Biochemist: The target is a YgjP-like metallopeptidase domain-containing protein from Candidatus Cloacimonadota.

Target sequence: MKTIYFEKIGNINFIRSKRAKRLRIILRPFKSIRVSVPYGISQNSAKTFVLSKEDWIKKQLVKIQSYEENVRKAQENIEEIDFDKASKVLKERLIALSVRFNFSFNRVTFRKQKTRWGSCSAKNNLSLNIKLYKLPLELQDYVLLHELVHTTIKNHSQHFWQELEELMPGAKRLDKELKKYQLMVL

Starting minibinder sequence: MLELEIDAGETDEEAKEKADKEYYKNMSKALIIQAFLSGEITEEQTKEYMKETKENGYYKKFFQ

The two are predicted to dock like this:
């Protein structure tokens, strides 16, 4: 292994490889750039190849750095969600809406799920995704009311949507907005 | 693991296309949709990448 510094792209590790048939530049998150050098290709030829691909390397490093930043942010966001605090806040809002609009539910459970924002069982047990805490407040209310209406209307009939729209004018618009966030759950 | 590469037998455009596919294959479905909404990838690319994503281990660990 030989490490060479390139002014515009940093340190690059050149590694001889018995299996390699061609020079290859490899970028990985959180690691130095690696060049796989076939036996029989000179170090100078490997350096020339790297220089010839400098613009490509710079462009891909932007993607690598963006990926690294997203990983760091995701770790921070997970560590920022205080499950006990978030579940308490969401439960208090659920109860406030249930009292305001005269609904009853059996129990509520908060979970980290990757398929749904919420659900209501036939026995009126509510299951809510803790990630609701990260949505805009209006969308939080929409999901909570959606599940509360399910305590009385167990399907997505015209009757369900009429009831929900009366309680929260603009419910259909909010349902469309929520779809933009649906993949945050996944 | 995310790995972006170019070899001596590839044009820059071929290597870029391969790198883009590998990059999005290692992202969560939420990040793929974010890339579409920001205009970085097309609707057709979004559909392709959504089918092929393996749920990157880093993101899966953080978003379970």
């Amino acid at each position: 292994m030989k490490t060479i510094y390139f002014e515009k792209i940093g340190n690059i590790n050149f590694i001889r490889s018995k299996r390699a048939k061609r020079l290859r530049i490899i970028l990985r998150p959180f690691k130095s750039i690696r060049v796989s050098v076939p036996y029989g290709i000179s170090q100078n030829s490997a350096k020339t190849f790297v220089l010839s691909k400098e613009d490509w390397i710079k462009k891909q490093l932007v993607k690598i750095q963006s990926y690294e930043e997203n990983v760091r942010k995701a770790q921070e966001n997970i560590e920022e969600i205080d499950f006990d605090k978030a579940s308490k806040v969401l439960k208090e809002r659920l109860i406030a809406l249930s009292v305001r609009f005269n609904f009853s539910f059996n129990r509520v459970t908060f979970r980290k799920q990757k398929t749904r924002w919420g659900s209501c069982s036939a026995k009126n047990n509510l299951s809510l995704n803790i990630k609701l805490y990260k949505l805009p407040l209006e969308l939080q209310d929409y999901v909570l009311l959606h599940e509360l209406v399910h305590t009385t209307i167990k399907n997505h009939s015209q009757h369900f949507w009429q009831e929900l729209e009366e309680l929260m004018p603009g419910a259909k618009r909010l349902d469309k907005e929520l779809k933009k966030y649906q993949l945050m759950v996944l | 693991m995310l790995e972006l590469e170019i070899d001596a037998g590839e044009t820059d455009e071929e290597a870029k296309e391969k790198a883009d596919k590998e990059y999005y294959k290692n992202m969560s479905k939420a990040l793929i949709i974010q890339a579409f909404l920001s205009g970085e990838i097309t609707e057709e690319q979004t559909k392709e990448y959504m089918k092929e994503t393996k749920e990157n281990g880093y993101y899966k660990k953080f978003f379970q």

Every structure and every effect on binding discussed here comes from computation, not experiment.

In the binder's second helix, Asn56 grazes the target's Tyr67. Suppose N56E were present. Would binding suffer?

Structural biologist: No, it is predicted to be about as good as before. The binder shifts, Glu56 finds no lasting partner, and binder Asp12 settles against target Trp56. The glancing contact seems dispensable.

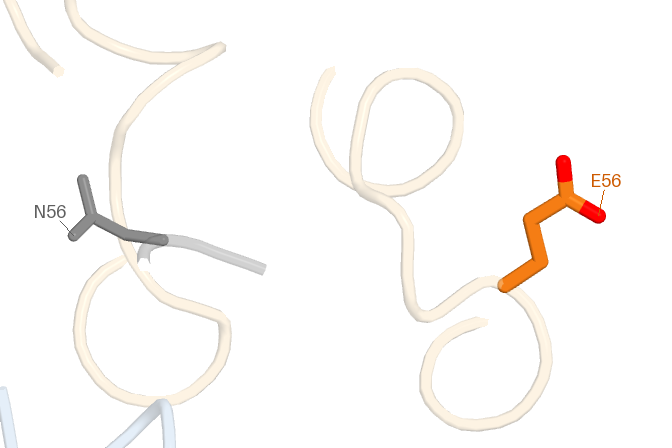
N56E, with no target residue near enough to draw; close-ups show the old side chain in gray, the new in orange and target residues in blue. In every panel, a dashed line is a polar contact in that particular model; the discussion ignores those that don't recur across predictions.

Biochemist: Ala30, in the binder's first helix, just brushes target Leu183 and Met184. Is A30N an improvement?

Structural biologist: No, it's on par in the predictions. The pose moves and Asn30 hydrogen-bonds to target Gln182, perhaps only replacing bonds its amide would make with water.

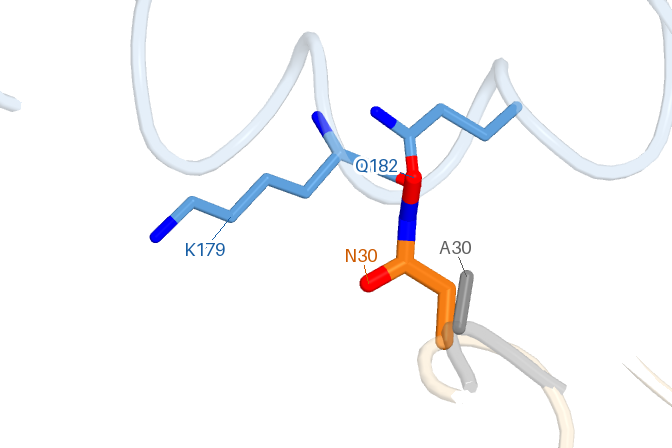
A30N, with target Lys179 and Gln182.

Biochemist: The binder's last residue, Gln64, has no stable contact with the target. Does Q64F gain affinity?

Structural biologist: No, predicted affinity is essentially unchanged. Phe64 reaches target His146 in an altered pose, but a chain end may be too mobile to make a useful anchor.

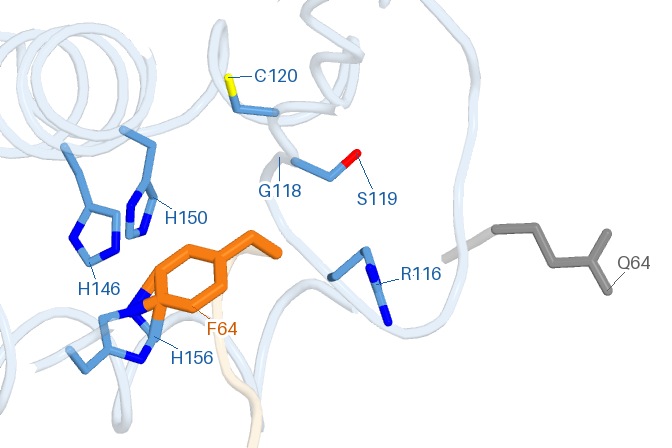
Q64F, with target residues including His146, His150 and His156.

Biochemist: Phe62, in the same binder tail, also lacks a regular partner. F62Y: keep or toss?

Structural biologist: Either, since modelled binding hardly changes. The binder repositions, and Tyr62 lies against target Val71, Ala74, Gln75 and Ile78, hydrogen-bonding to Gln75. Those contacts bring no evident benefit, so we stay with the starting sequence.

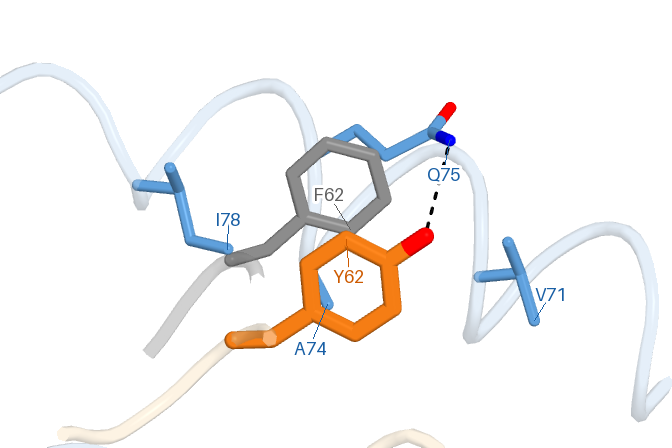
F62Y, with target Val71, Ala74, Gln75 and Ile78.

Biochemist: Glu55, in the binder's second helix, makes no consistent target contact. What would you expect E55M to do to binding?

Structural biologist: Probably nothing. Although the pose changes, Met55 also stays unengaged, so its hydrophobic side chain apparently has nothing to bury against.

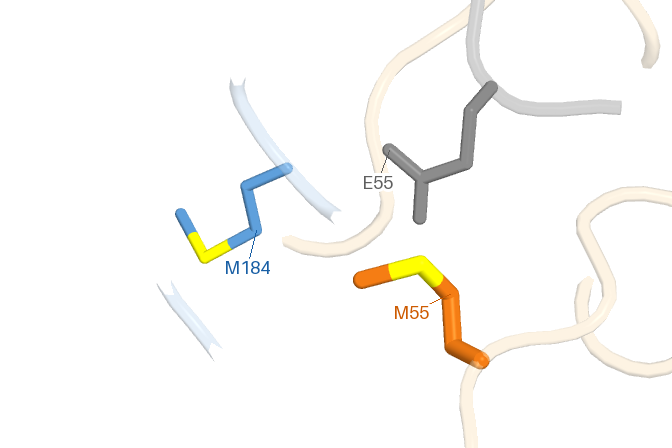
E55M, with target Met184.

Biochemist: Tyr23, in the binder's first helix, rests against target Lys63 and Tyr67. With Y23I, would this be a poorer binder?

Structural biologist: Yes, a poorer one by prediction, so Tyr23 stays. The mutant has no reliable placement on the target. A short, branched side chain may be unable to replace the flat ring along Lys63.

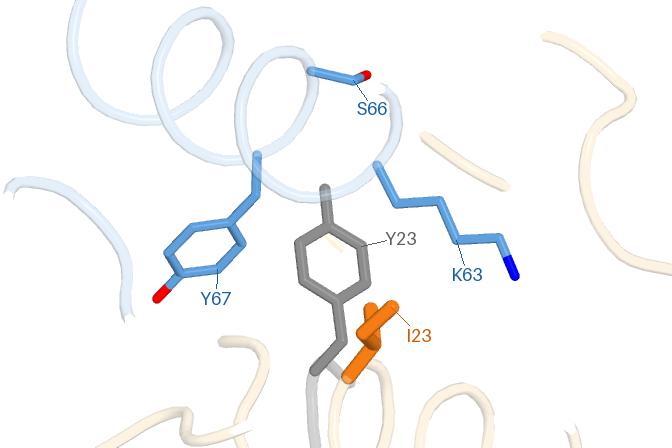
Y23I, with target Lys63, Ser66 and Tyr67.

Biochemist: Take that same tyrosine again. Does Y23F improve on the starting design?

Structural biologist: Yes, a large predicted improvement, and it becomes the working design. Phe23 keeps the contact with target Lys63 but leaves Tyr67. As the binder shifts, its Leu4 meets target Gln60, and its Asp12 packs against target Trp56 with a hydrogen bond involving the backbone. Given the isoleucine result, I infer that the ring is useful, while the hydroxyl may hinder a better seating.

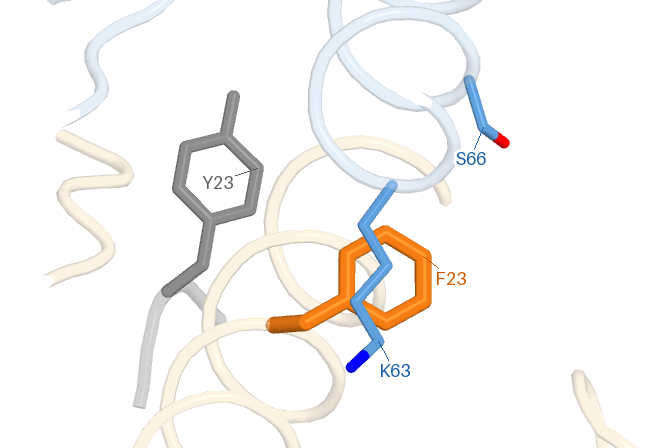
Y23F, with target Lys63 and Ser66.

Biochemist: Leu37, in the first helix of the working design, touches target Asn77, Ile78, Lys134 and Met184. Does L37P raise affinity?

Structural biologist: No, it sharply reduces predicted affinity and is dropped. Pro37 makes a backbone hydrogen bond to target Lys134, but packs only against Asn77. Binder Glu43 loses target Pro136, and binder Lys47 loses its salt bridge to target Glu138. Proline probably strains the helix as well as covering less surface.

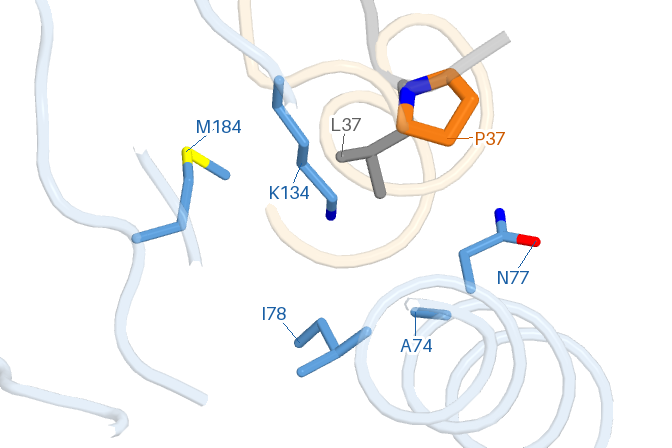
L37P, with target Asn77, Ile78, Lys134 and Met184.

Biochemist: And L37F, at that same leucine: keep or toss?

Structural biologist: Keep; predicted binding improves, so it joins Y23F in the working design. Phe37 nestles among target Ile78, Lys134, Leu135 and Leu186, though binder Leu4 loses target Gln60. It also makes the backbone hydrogen bond to Lys134, but so does proline, so better filling of this largely hydrophobic site is the likelier explanation.

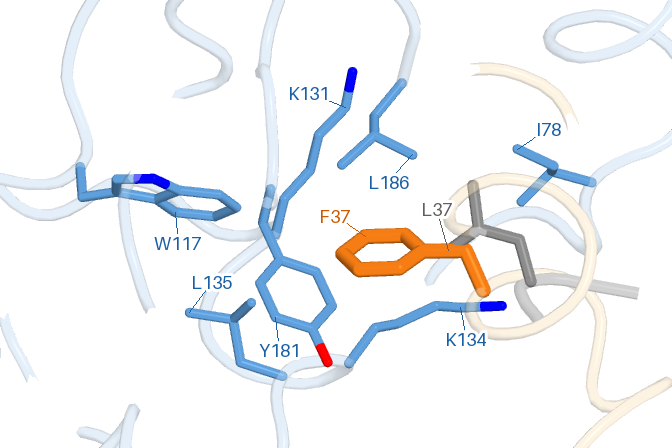
L37F, with target residues including Ile78, Lys134, Leu135 and Leu186.

Biochemist: Ala8, just past the binder's strand, pairs its backbone with target Leu23 and touches Phe49. How should A8D affect binding?

Structural biologist: Probably very little, so Ala8 remains. Asp8 preserves both interactions, adds a hydrogen bond to the Leu23 backbone and forms a salt bridge with target Arg22. The cost of taking those charges out of water may cancel the gain.

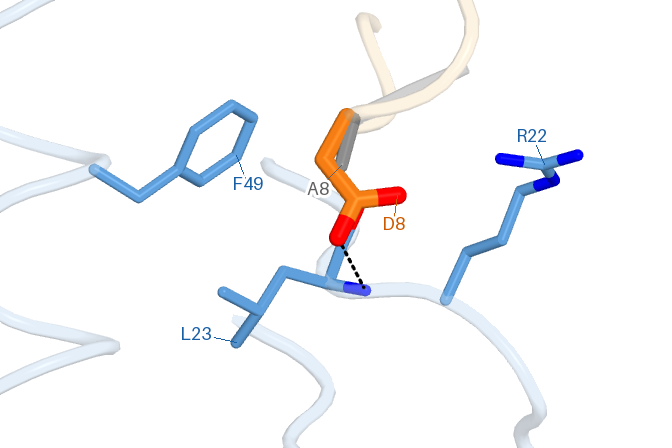
A8D, with target Arg22, Leu23 and Phe49.

Biochemist: Thr46, in the binder's second helix, skims target Tyr181. Suppose T46L were present. Would the binder be worse off?

Structural biologist: Yes, much worse in the predictions, so it is discarded. Leu46 has no persistent target contact, binder Phe36 loses target Leu135, and binder Phe37 loses its hydrogen bond to target Lys134. The extra bulk may disturb how the binder's helices present those rings.

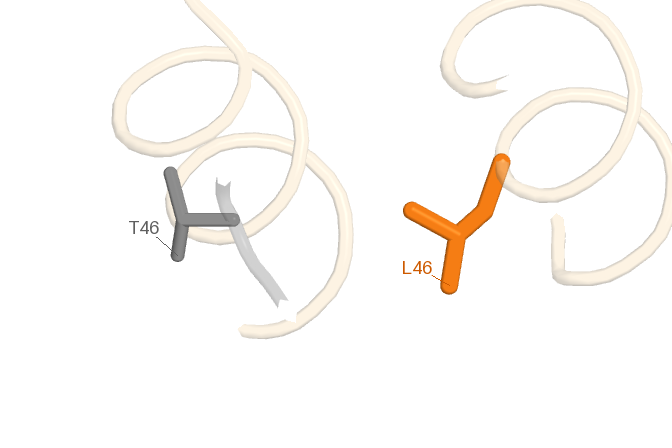
T46L, with no target residue close enough to show.

Biochemist: Glu3, just before the binder's strand, lies against target Ile26 and Arg28. Is E3M better than the working design?

Structural biologist: No, the predictions put them level, and Glu3 stays. Met3 touches the same residues, suggesting that the side chain's carbon stretch serves here without the charge.

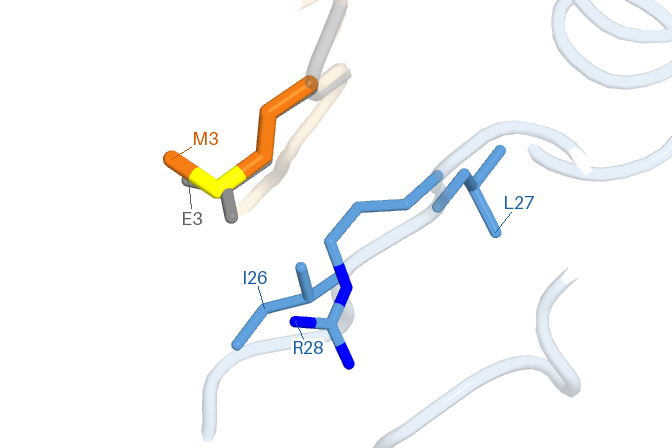
E3M, with target Ile26, Leu27 and Arg28.

Biochemist: Lys16, in the binder's first helix, is in faint contact with target Trp56 and Gln60. Is K16E a gain-of-affinity substitution?

Structural biologist: No, computed affinity is about the same, so it isn't adopted. Glu16 forms a salt bridge with target Lys59, and binder Leu4 regains target Gln60. Water probably competes well with such a surface ion pair.

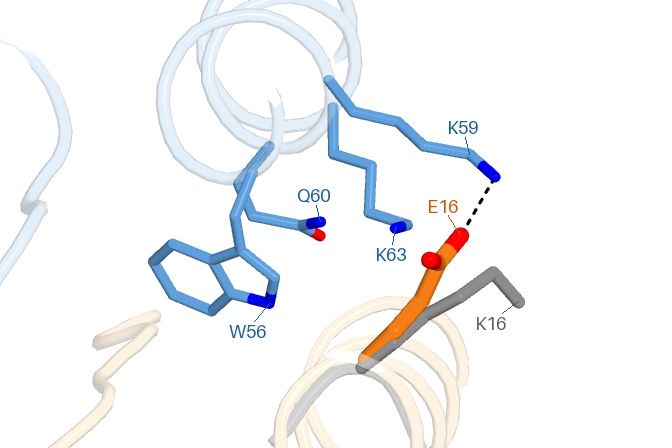
K16E, with target Trp56, Lys59, Gln60 and Lys63.

Biochemist: Phe36, in that same binder helix, sits against target Leu135, Pro136 and Tyr181. Keep or toss F36N?

Structural biologist: Toss; modelled binding worsens. Asn36 hydrogen-bonds to Tyr181 but gives up the ring's packing. Binder Ile33 loses target Tyr181, binder Phe37 loses its bond to target Lys134, and binder Glu43 leaves target Pro136 and nears the like-charged Glu177. A small amide seems unable to hold this hydrophobic cluster together.

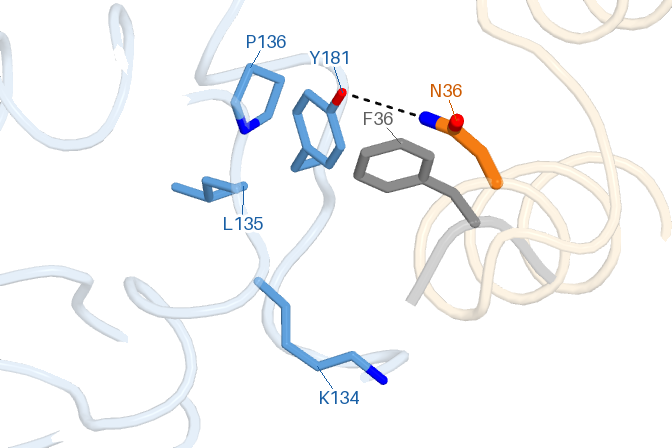
F36N, with target Lys134, Leu135, Pro136 and Tyr181.

Biochemist: Back to binder Ala8, beside target Leu23 and Phe49. What do you expect from A8E?

Structural biologist: Probably no change in binding, so alanine stays. Glu8 keeps the backbone pairing and touches target Arg22, without aspartate's salt bridge. All three side chains fare alike, suggesting that the shared backbone interaction matters more.

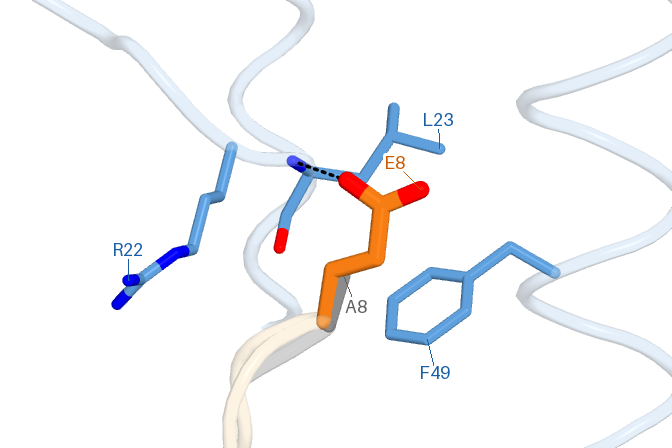
A8E, with target Arg22, Leu23 and Phe49.

Biochemist: Leu2, at the binder's N-terminal end, tucks against target Pro29, Ile64 and Tyr67. Would L2A make a poorer binder?

Structural biologist: Yes, a far poorer one by prediction, and it is set aside. No dependable pose emerges. Leucine likely anchors the adjoining strand in a hydrophobic patch that a methyl group cannot fill.

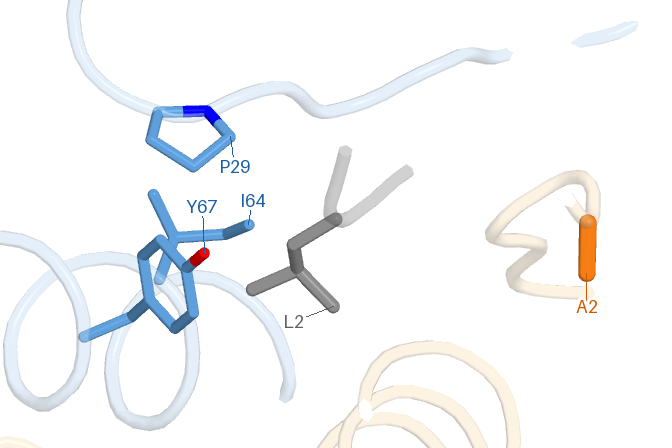
L2A, with target Pro29, Ile64 and Tyr67.

Biochemist: In the working design, Ala30 now rests on target Val185. Is A30R an improvement?

Structural biologist: No, it's a big predicted step backward, so Ala30 stays. Arg30 finds no steady partner and the binder shifts. Its Leu4, Met27 and Ile33 lose target Lys63, Asn70 and Tyr181, respectively, and its Lys16 approaches the like-charged Lys63. Arginine may be too long for this spot. The smaller asparagine is tolerated, though that comparison uses the starting design.

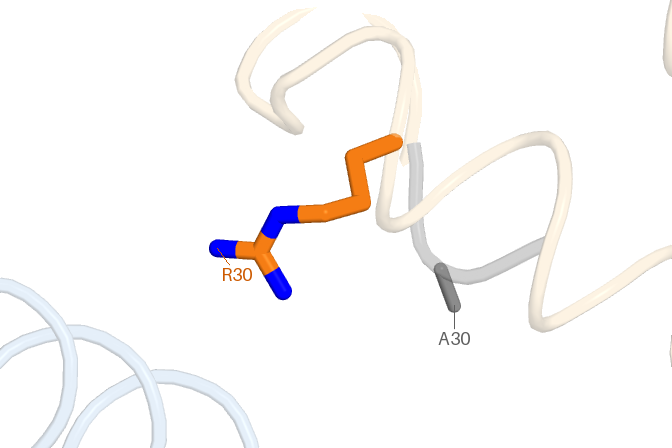
A30R, with no target residue within drawing range.

Biochemist: Return to binder Glu3, against target Ile26 and Arg28. Does E3K increase affinity?

Structural biologist: No, predicted affinity holds about steady, and Glu3 is retained. Lys3 keeps both contacts despite bringing a positive charge near Arg28. Negative, neutral and positive side chains all seem acceptable, perhaps because their tips can reach water.

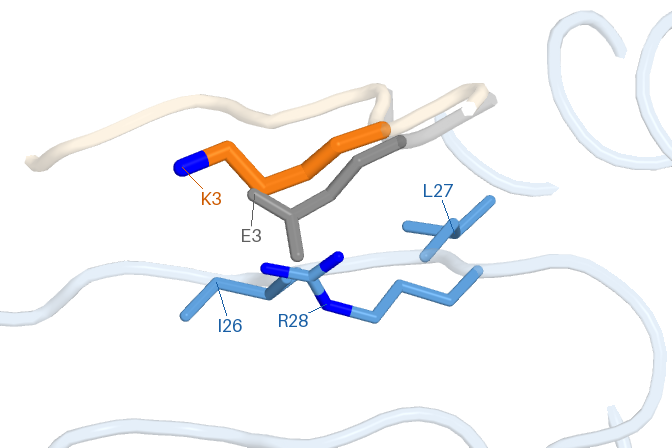
E3K, with target Ile26, Leu27 and Arg28.

Biochemist: Which design comes out best overall?

Structural biologist: Y23F/L37F, which is predicted to bind far better than the start and has a confidently modelled interface.

Final sequence: MLELEIDAGETDEEAKEKADKEFYKNMSKALIIQAFFSGEITEEQTKEYMKETKENGYYKKFFQ

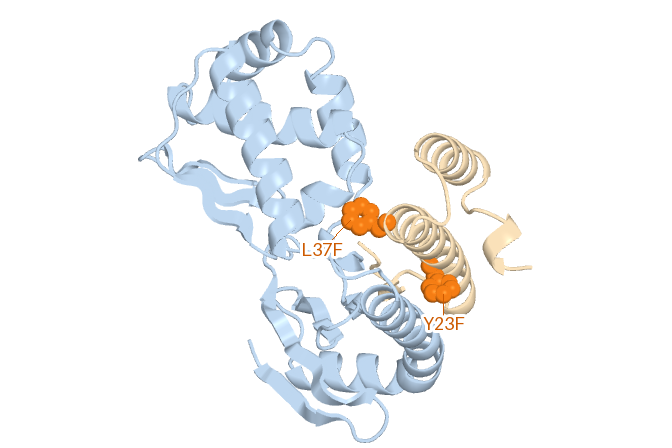
The final complex, with the target in pale blue, the binder in pale orange and the Y23F/L37F side chains as orange spheres.

Biochemist: What does this target want from a binder?

Structural biologist: The predictions favor a paired strand supported by hydrophobic anchors. Binder Leu4, Ile6 and Ala8 make backbone hydrogen bonds with target Leu27, Ile25 and Leu23, while binder Leu2 supplies nonpolar bulk against target Pro29, Ile64 and Tyr67. Binder Glu5, Asp7, Asp12 and Asp20 pair with target Arg24, Arg22, Lys53 and Lys63, respectively, though no mutant tests those salt bridges.

Along the binder's first helix, phenylalanine is favored at 23, against target Lys63, and at 36 and 37, against the patch formed by target Ile78, Leu135, Pro136, Tyr181 and Leu186. Binder Ile33 packs into that region too. Compact residues look safest at binder positions 30 and 46, whereas 3 and 8 accept some variety.

The predictions argue against trimming Leu2, replacing the rings at 23 or 36 with smaller side chains, putting proline at 37, or adding bulk at 30 or 46. Extra peripheral salt bridges and tail contacts bring no clear predicted gain; the gains come from the fit of aromatic rings at positions already touching the target.